Q: The target is a bacterial type II toxin-antitoxin system mRNA interferase toxin of the RelE/StbE family.

Target sequence: MLKIERTGLFEQTLDEMAILYEGIDILVEQRIVLFRKNSNDSRLDNHPLRKSMEGRWAFWVNDDIRIVYKWLGKATVRLLVIGAHEVVYQKKLS

Starting binder: MSKAEFELLKDMAEATSERIEEANTVIRVLREIRVVDYIRNKLIAAGGKSPEEVELIKSLDKIKAKLEKELEKVEEEEEEEGGGGEEEEQ

Predicted structure:
């Protein structure tokens, strides 16, 4: 089972999403548990990102919302940000 | 409820328990309480009578009690930083 490190930016953007979209926080926690047990579950559409986001990955929360993350090597991931897919891939991340 | 659904709810409860002490704002503690309430409501809606369901409900009640204590602590800290003491001084 993967170890999940959650950044302050991820938590901040999750709080913002929970204000805008009722119930999204519940769904996010369900998706993170699913990802933690099997990152390749087809429901997540887990995939690497390209170009300005190269080296990072994303998985689905729903049709619109994505979580962007990166691998820290072994079986550990760092959740970076959550947001609508139209804007989340435009953020400058470290 | 299916075995897979029950295991998901159980895993969510365990993850919430692990995050209690990291929840350091009112908004974040309330978010964790919403997760606990959701899980409990799903178990009750499914019947909540099997030994496994009863034990998970008991665990959720303990987790929620800890979150409510954390909420009181965090509320006091935010009042000291943001608004000062009692507004009833006047």

A: Every structure and binding effect here comes from prediction, not laboratory measurement.

Q: The first mutant puts arginine in place of the binder's Leu8, which rests against target Gln30 and Val33, and histidine in place of Arg34, which forms a salt bridge with target Asp25. Keep, cut, or indifferent?

A: Cut; predicted binding worsens sharply, and no reliable bound arrangement emerges. Charge beside a nonpolar patch or the loss of a salt bridge could each be responsible. The starting design remains the baseline.

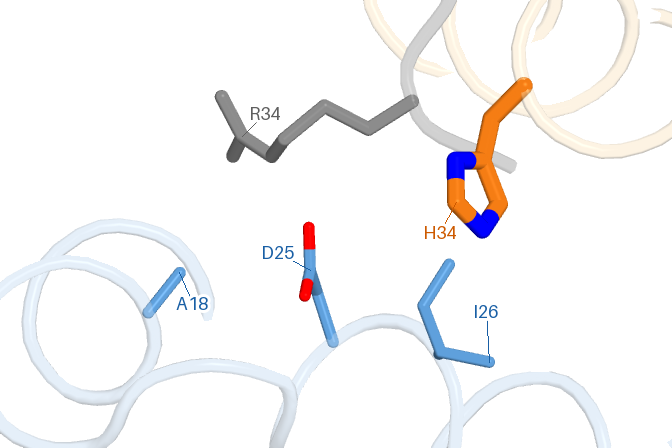
Histidine (orange) in place of binder Arg34 (gray), overlaid on the earlier pose, with target Ala18, Asp25 and Ile26 (blue). Only one of the repeated predictions is pictured each time, with dashes for its possible hydrogen bonds; a bond that most other predictions lack is treated as absent in the text.

Q: Take lysine in place of Arg19 and alanine in place of Arg31. Both arginines lie near target Arg6 and pair with target Glu29; Arg31 also pairs with the target's Glu11 and Asp15 and touches its Leu14 and Asp25. How does this mutant bind compared with the baseline?

A: Far more weakly, by prediction, with no dependable placement. Alanine cannot bridge those acids, a plausible cause, though lysine may contribute.

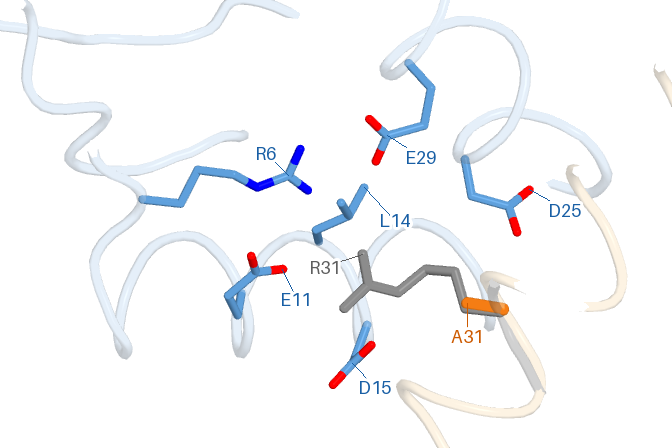
Alanine in place of binder Arg31, overlaid on the earlier pose, with target Glu11, Asp15 and Glu29.

Q: Now glutamate in place of Asp11, which touches target Val33 and pairs with target Lys37, and arginine in place of Ile27, which touches target Asp15. Does binding drop?

A: No, predicted binding climbs, and this becomes the baseline. Binder Glu11 retains the old contacts and reaches target Met1, while Arg27 touches target Asp15 and Ile19. Binder Arg31 loses its bridge to target Glu29. Longer reach and positive charge near an acid probably help, but neither edit can be credited alone.

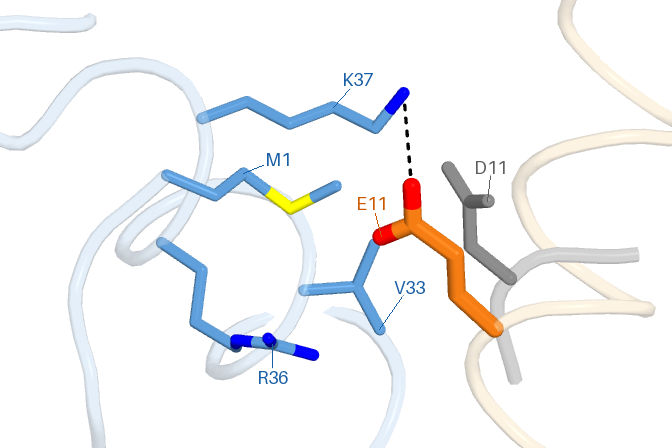
Glutamate in place of binder Asp11, with target Met1, Val33, Arg36 and Lys37.

Q: Binder Val35, in the second helix, sits against target Ile26. Is complex formation favored or disfavored by histidine in its place?

A: Strongly disfavored in the model. Histidine still touches Ile26 and adds a hydrogen bond to target Asp25, while binder Arg27 loses target Ile19. A bulky polar ring probably fits this spot poorly, despite the added bond.

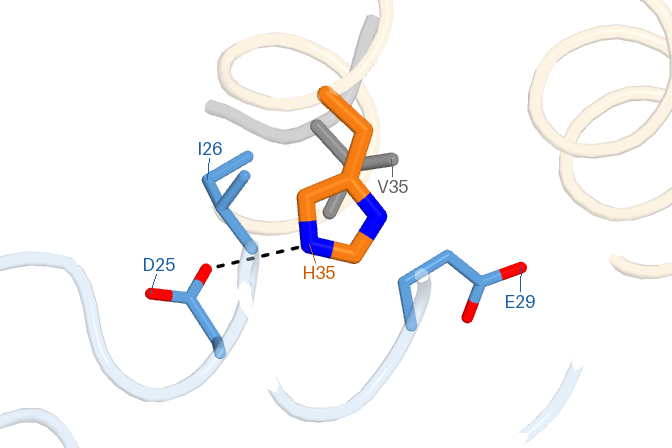
Histidine in place of binder Val35, with target Asp25, Ile26 and Glu29.

Q: Ala46, further along that helix, makes no lasting target contact. Is the effect of serine in its place positive, negative, or null?

A: About null for predicted affinity. Serine also stays clear of the target, so its hydroxyl presumably has nothing there to engage. The baseline stands.

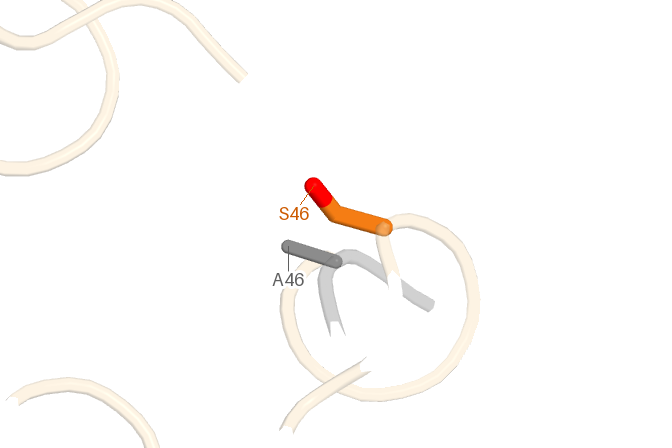
Serine in place of binder Ala46, with no target residue close enough to show.

Q: Binder Glu11 touches target Met1 and Val33 and pairs with target Lys37. Tyr38 leans on target Ile26 and hydrogen-bonds to target Gln30. Does methionine in place of both weaken binding?

A: Yes, greatly, the model predicts. The methionines touch most of the same neighbors, but the salt bridge and hydrogen bond vanish, and binder Glu32 comes near the like-charged target Glu29. Nonpolar contact apparently cannot replace the polar links, though each edit's share is unknown.

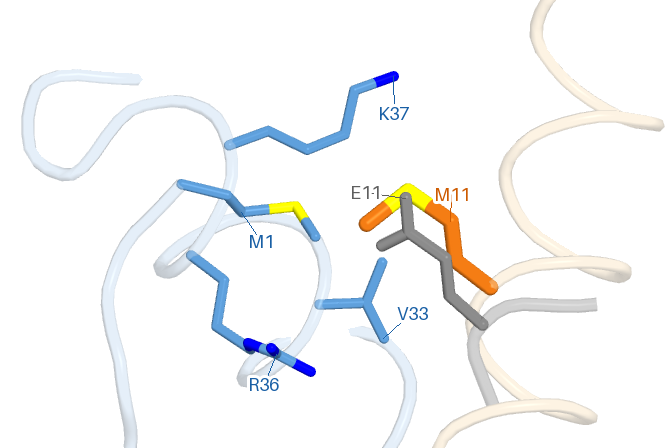
Methionine in place of binder Glu11, with target Met1, Val33, Arg36 and Lys37.

Q: Consider aspartate in place of Arg27, which touches target Asp15 and Ile19, with lysine in place of Arg31, which pairs with the target's Glu11 and Asp15 and hydrogen-bonds to that glutamate's backbone. What is your call?

A: Cut; predicted binding falls steeply, with no trustworthy pose. Aspartate would face another acid, and lysine keeps the charge but offers fewer hydrogen bonds than arginine. Either could matter.

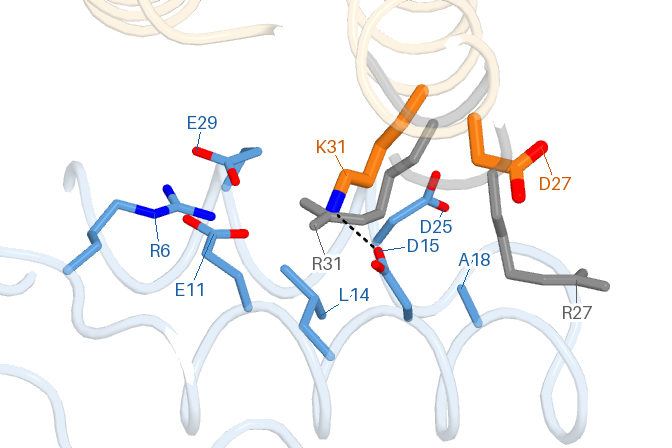
Lysine in place of binder Arg31 and aspartate in place of Arg27, with target Glu11, Asp15 and Glu29.

Q: What about histidine in place of Arg31 alone, the residue bridging target Glu11 and Asp15? How does that compare with the baseline?

A: It is expected to bind much more weakly. Histidine touches target Asp25 and hydrogen-bonds to target Glu29, but loses both bridged acids. Binder Glu18 gains a salt bridge to target Arg36, while contacts with target Met1 and Ile19 disappear. Histidine is probably too short and too weakly charged to stand in.

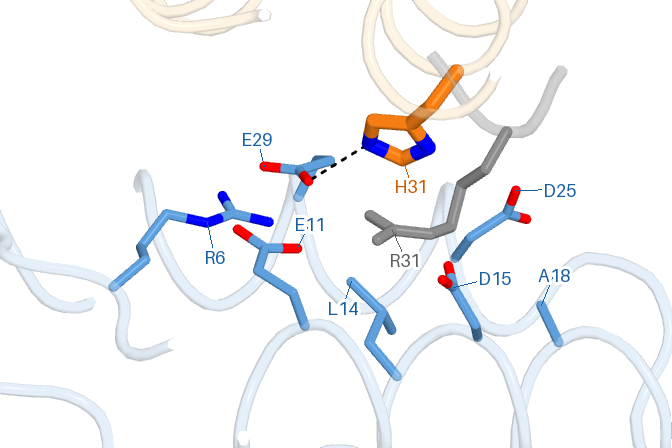
Histidine in place of binder Arg31, with target Glu11, Asp15, Asp25 and Glu29.

Q: Next is tyrosine in place of that acid-bridging Arg31, with phenylalanine in place of Tyr38, which contacts target Ile26 and Gln30. Does binding drop?

A: Yes, predicted binding drops heavily, and the binder finds no convincing position. One edit removes the charge facing the acids and the other the hydroxyl that can bond to Gln30; their effects cannot be separated.

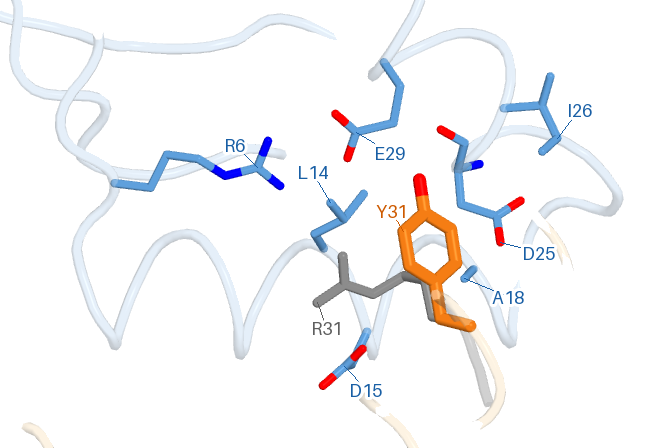
Tyrosine in place of binder Arg31, overlaid on the earlier pose, with target Leu14, Asp15, Asp25 and Glu29.

Q: Take asparagine in place of Arg27, beside target Asp15 and Ile19, and methionine in place of Tyr38, beside target Ile26 and Gln30. Is complex formation favored or disfavored?

A: Heavily disfavored, by prediction. Asparagine only grazes Asp15, and methionine keeps Ile26 without the Gln30 hydrogen bond. Binder Glu11 also loses target Met1, and binder Glu32 nears target Glu29. A weaker hold at both edited sites is the likely explanation.

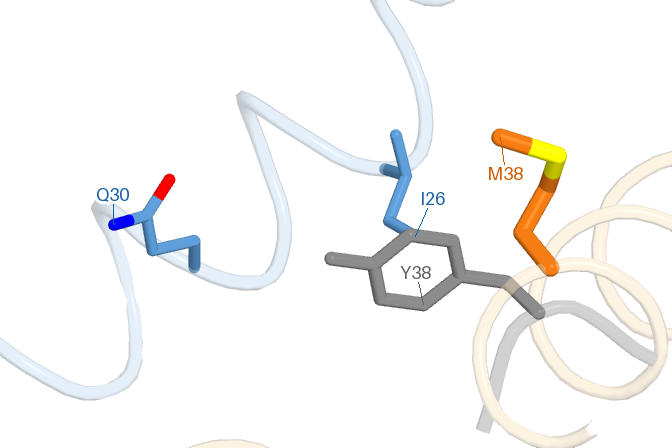
Methionine in place of binder Tyr38, with target Ile26 and Gln30.

Q: Binder Arg28 lies against target Glu11 and forms a salt bridge with it. What is the effect on affinity of asparagine in its place?

A: Strongly negative in the prediction. Asparagine merely brushes target Glu11 and Asp15. Binder Val35 loses target Ile26 and Tyr38 loses its bond to target Gln30, although binder Glu18 pairs with target Arg36. This suggests that the long, charged arginine helps seat the whole second helix.

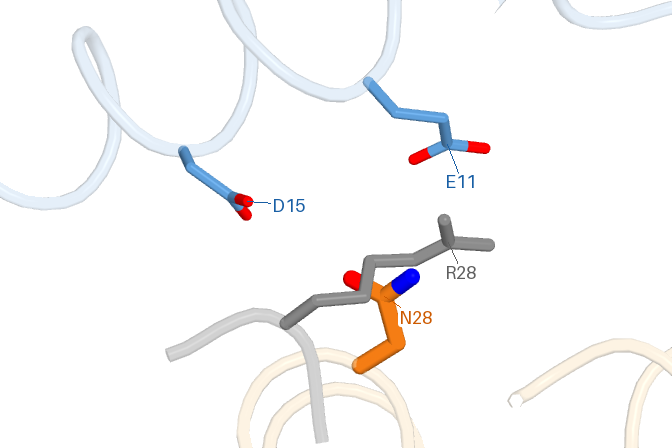
Asparagine in place of binder Arg28, with target Glu11 and Asp15.

Q: Asn24, in a binder loop, has no persistent contact with the target. Does lysine in its place weaken binding?

A: No, predicted binding looks essentially unaffected, and the baseline stays. Lysine finds no partner either, so extra positive charge seems to do little unless it reaches an acid.

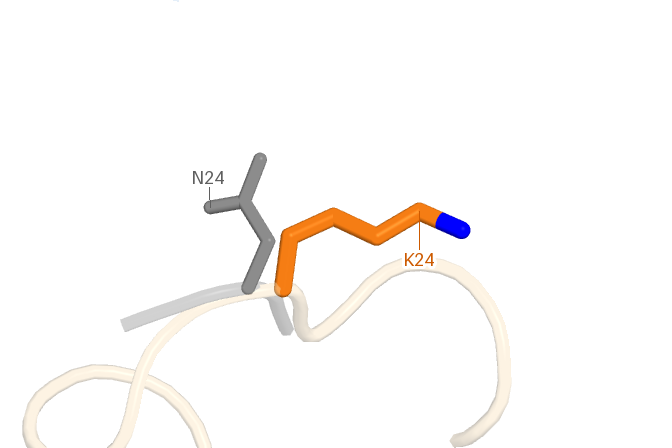
Lysine in place of binder Asn24, with no target residue nearby.

Q: Now glutamine in place of Arg31, which touches target Leu14 and Asp25 while bridging target Glu11 and Asp15. Keep, cut, or indifferent?

A: Cut; computed binding is far worse, with no credible docking. Glutamine can donate hydrogen bonds but is shorter and neutral. As with histidine, the site appears to need arginine's reach and charge.

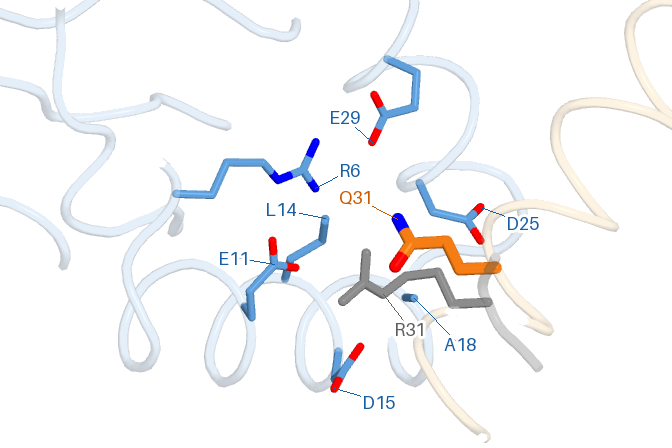
Glutamine in place of binder Arg31, with target Glu11, Leu14, Asp15 and Asp25.

Q: Leu8, in the binder's first helix, meets target Gln30 and Val33. How does a mutant with methionine in its place compare with the baseline?

A: It is predicted to bind more tightly and becomes the baseline. Methionine keeps both contacts and adds target Leu34, so its longer, flexible chain probably covers this nonpolar patch better. The gain comes even though binder Glu11 loses its salt bridge to target Lys37 and binder Arg28 nears the like-charged target Arg6.

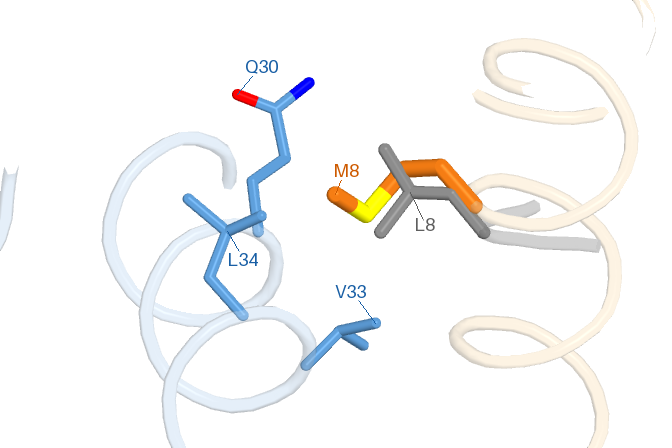
Methionine in place of binder Leu8, with target Gln30, Val33 and Leu34.

Q: Consider methionine in place of Ile57, in the third helix, and alanine in place of Glu88, in the tail. Neither original residue holds a target contact. Does binding drop?

A: No, it holds roughly steady in the model. Neither replacement engages the target, which probably explains it. Binder Arg28 moves away from target Arg6 without evident benefit, and the baseline stands.

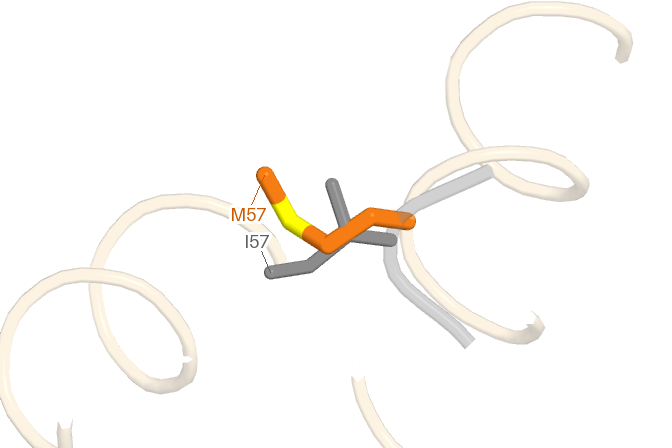
Methionine in place of binder Ile57, with no target residue in range.

Q: Take glutamate in place of Lys3, in the first helix, and lysine in place of Leu30, in the second, both without stable target contacts. Is complex formation favored or disfavored?

A: Neither; predicted formation is about the same, so neither edit is kept. Binder Arg28 again leaves target Arg6. The new charges stay off the interface, where they seem to matter little.

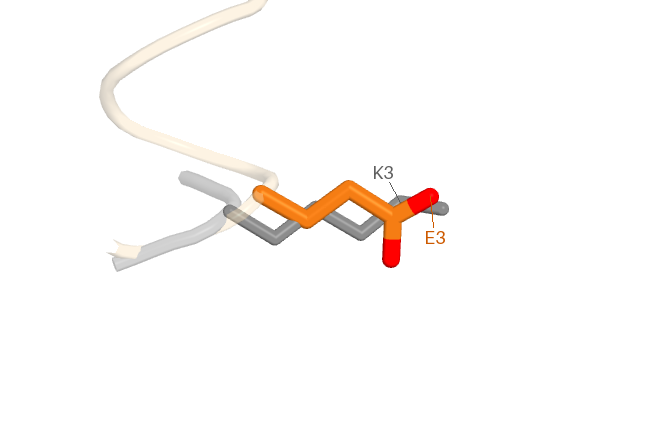
Glutamate in place of binder Lys3, with no target residue close by.

Q: Now aspartate in place of Arg19, which touches target Arg6 and pairs with target Glu29, and arginine in place of Tyr38, which contacts target Ile26 and Gln30. Positive, negative, or null?

A: Strongly negative for predicted affinity, with no well-defined complex. Aspartate might suit Arg6 but should repel Glu29, while arginine gives up the aromatic ring against Ile26. Either or both may be responsible.

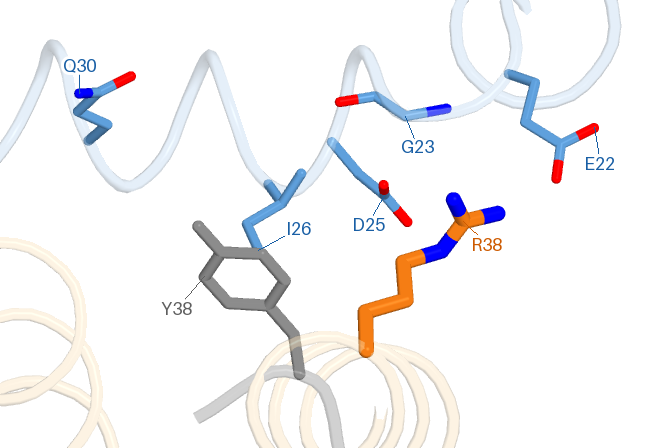
Arginine in place of binder Tyr38, with target Asp25, Ile26 and Gln30.

Q: Ile20, in the binder's first helix, makes no sustained target contact. Does valine in its place weaken binding?

A: No, modelled binding is little changed, and the baseline stays. Valine remains off the interface. Binder Glu11 trades target Lys37 for a salt bridge with target Arg36, binder Glu32 nears target Glu11, and Arg28 leaves target Arg6. These shifts apparently cancel or matter little.

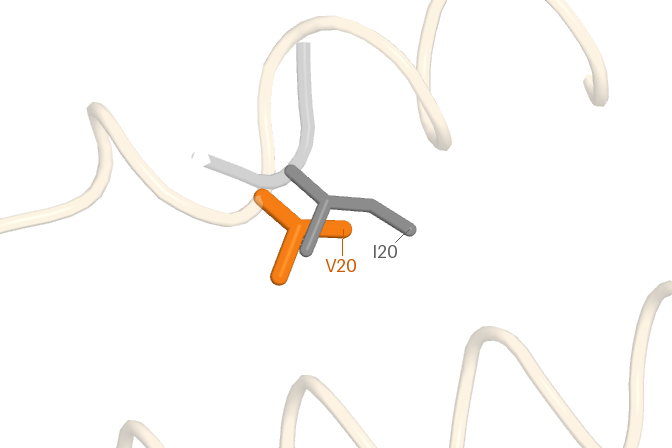
Valine in place of binder Ile20, with no target residue near enough to draw.

Q: Which design is best overall?

A: The one with methionine in place of Leu8, glutamate in place of Asp11 and arginine in place of Ile27. It is predicted to bind far better than the start, with a confidently modelled interface.

Final binder: MSKAEFEMLKEMAEATSERIEEANTVRRVLREIRVVDYIRNKLIAAGGKSPEEVELIKSLDKIKAKLEKELEKVEEEEEEEGGGGEEEEQ

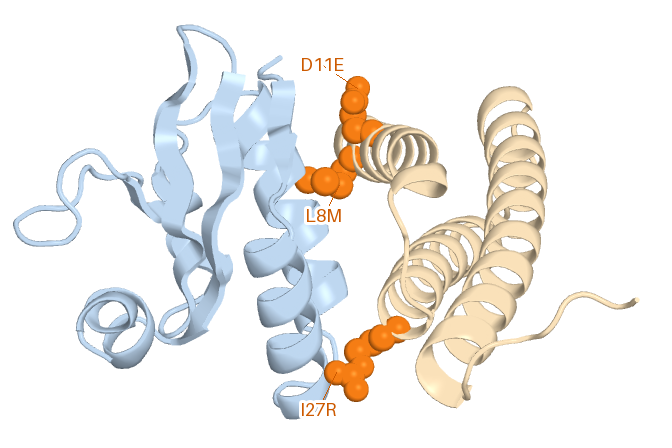
The final complex, with the target pale blue, the binder pale orange and the changed side chains as orange spheres.

Q: What does this target want from a binder?

A: The predictions favor arginines on the second helix facing the target's acids. Binder Arg31 bridges target Glu11 and Asp15, and Arg28 also pairs with that glutamate; single edits support both. Arg27 beside target Asp15, Arg34 paired with target Asp25, and the first helix's Arg19 paired with target Glu29 fit the pattern, though they change only alongside other edits.

Against target Ile26, the predictions favor compact, nonpolar Val35 and apparently Tyr38, which also bonds to target Gln30. On the first helix, they favor flexible, nonpolar Met8 across target Gln30, Val33 and Leu34. Binder Glu11, carried forward jointly with Arg27, reaches target Met1, Val33 and Lys37, while the untested Met12 touches target Gln30.

They argue against shorter or neutral replacements for Arg28 and Arg31, a bulky polar ring at position 35 and, less certainly, acids facing target acids or losing Tyr38. The edits away from the interface leave predicted binding about the same.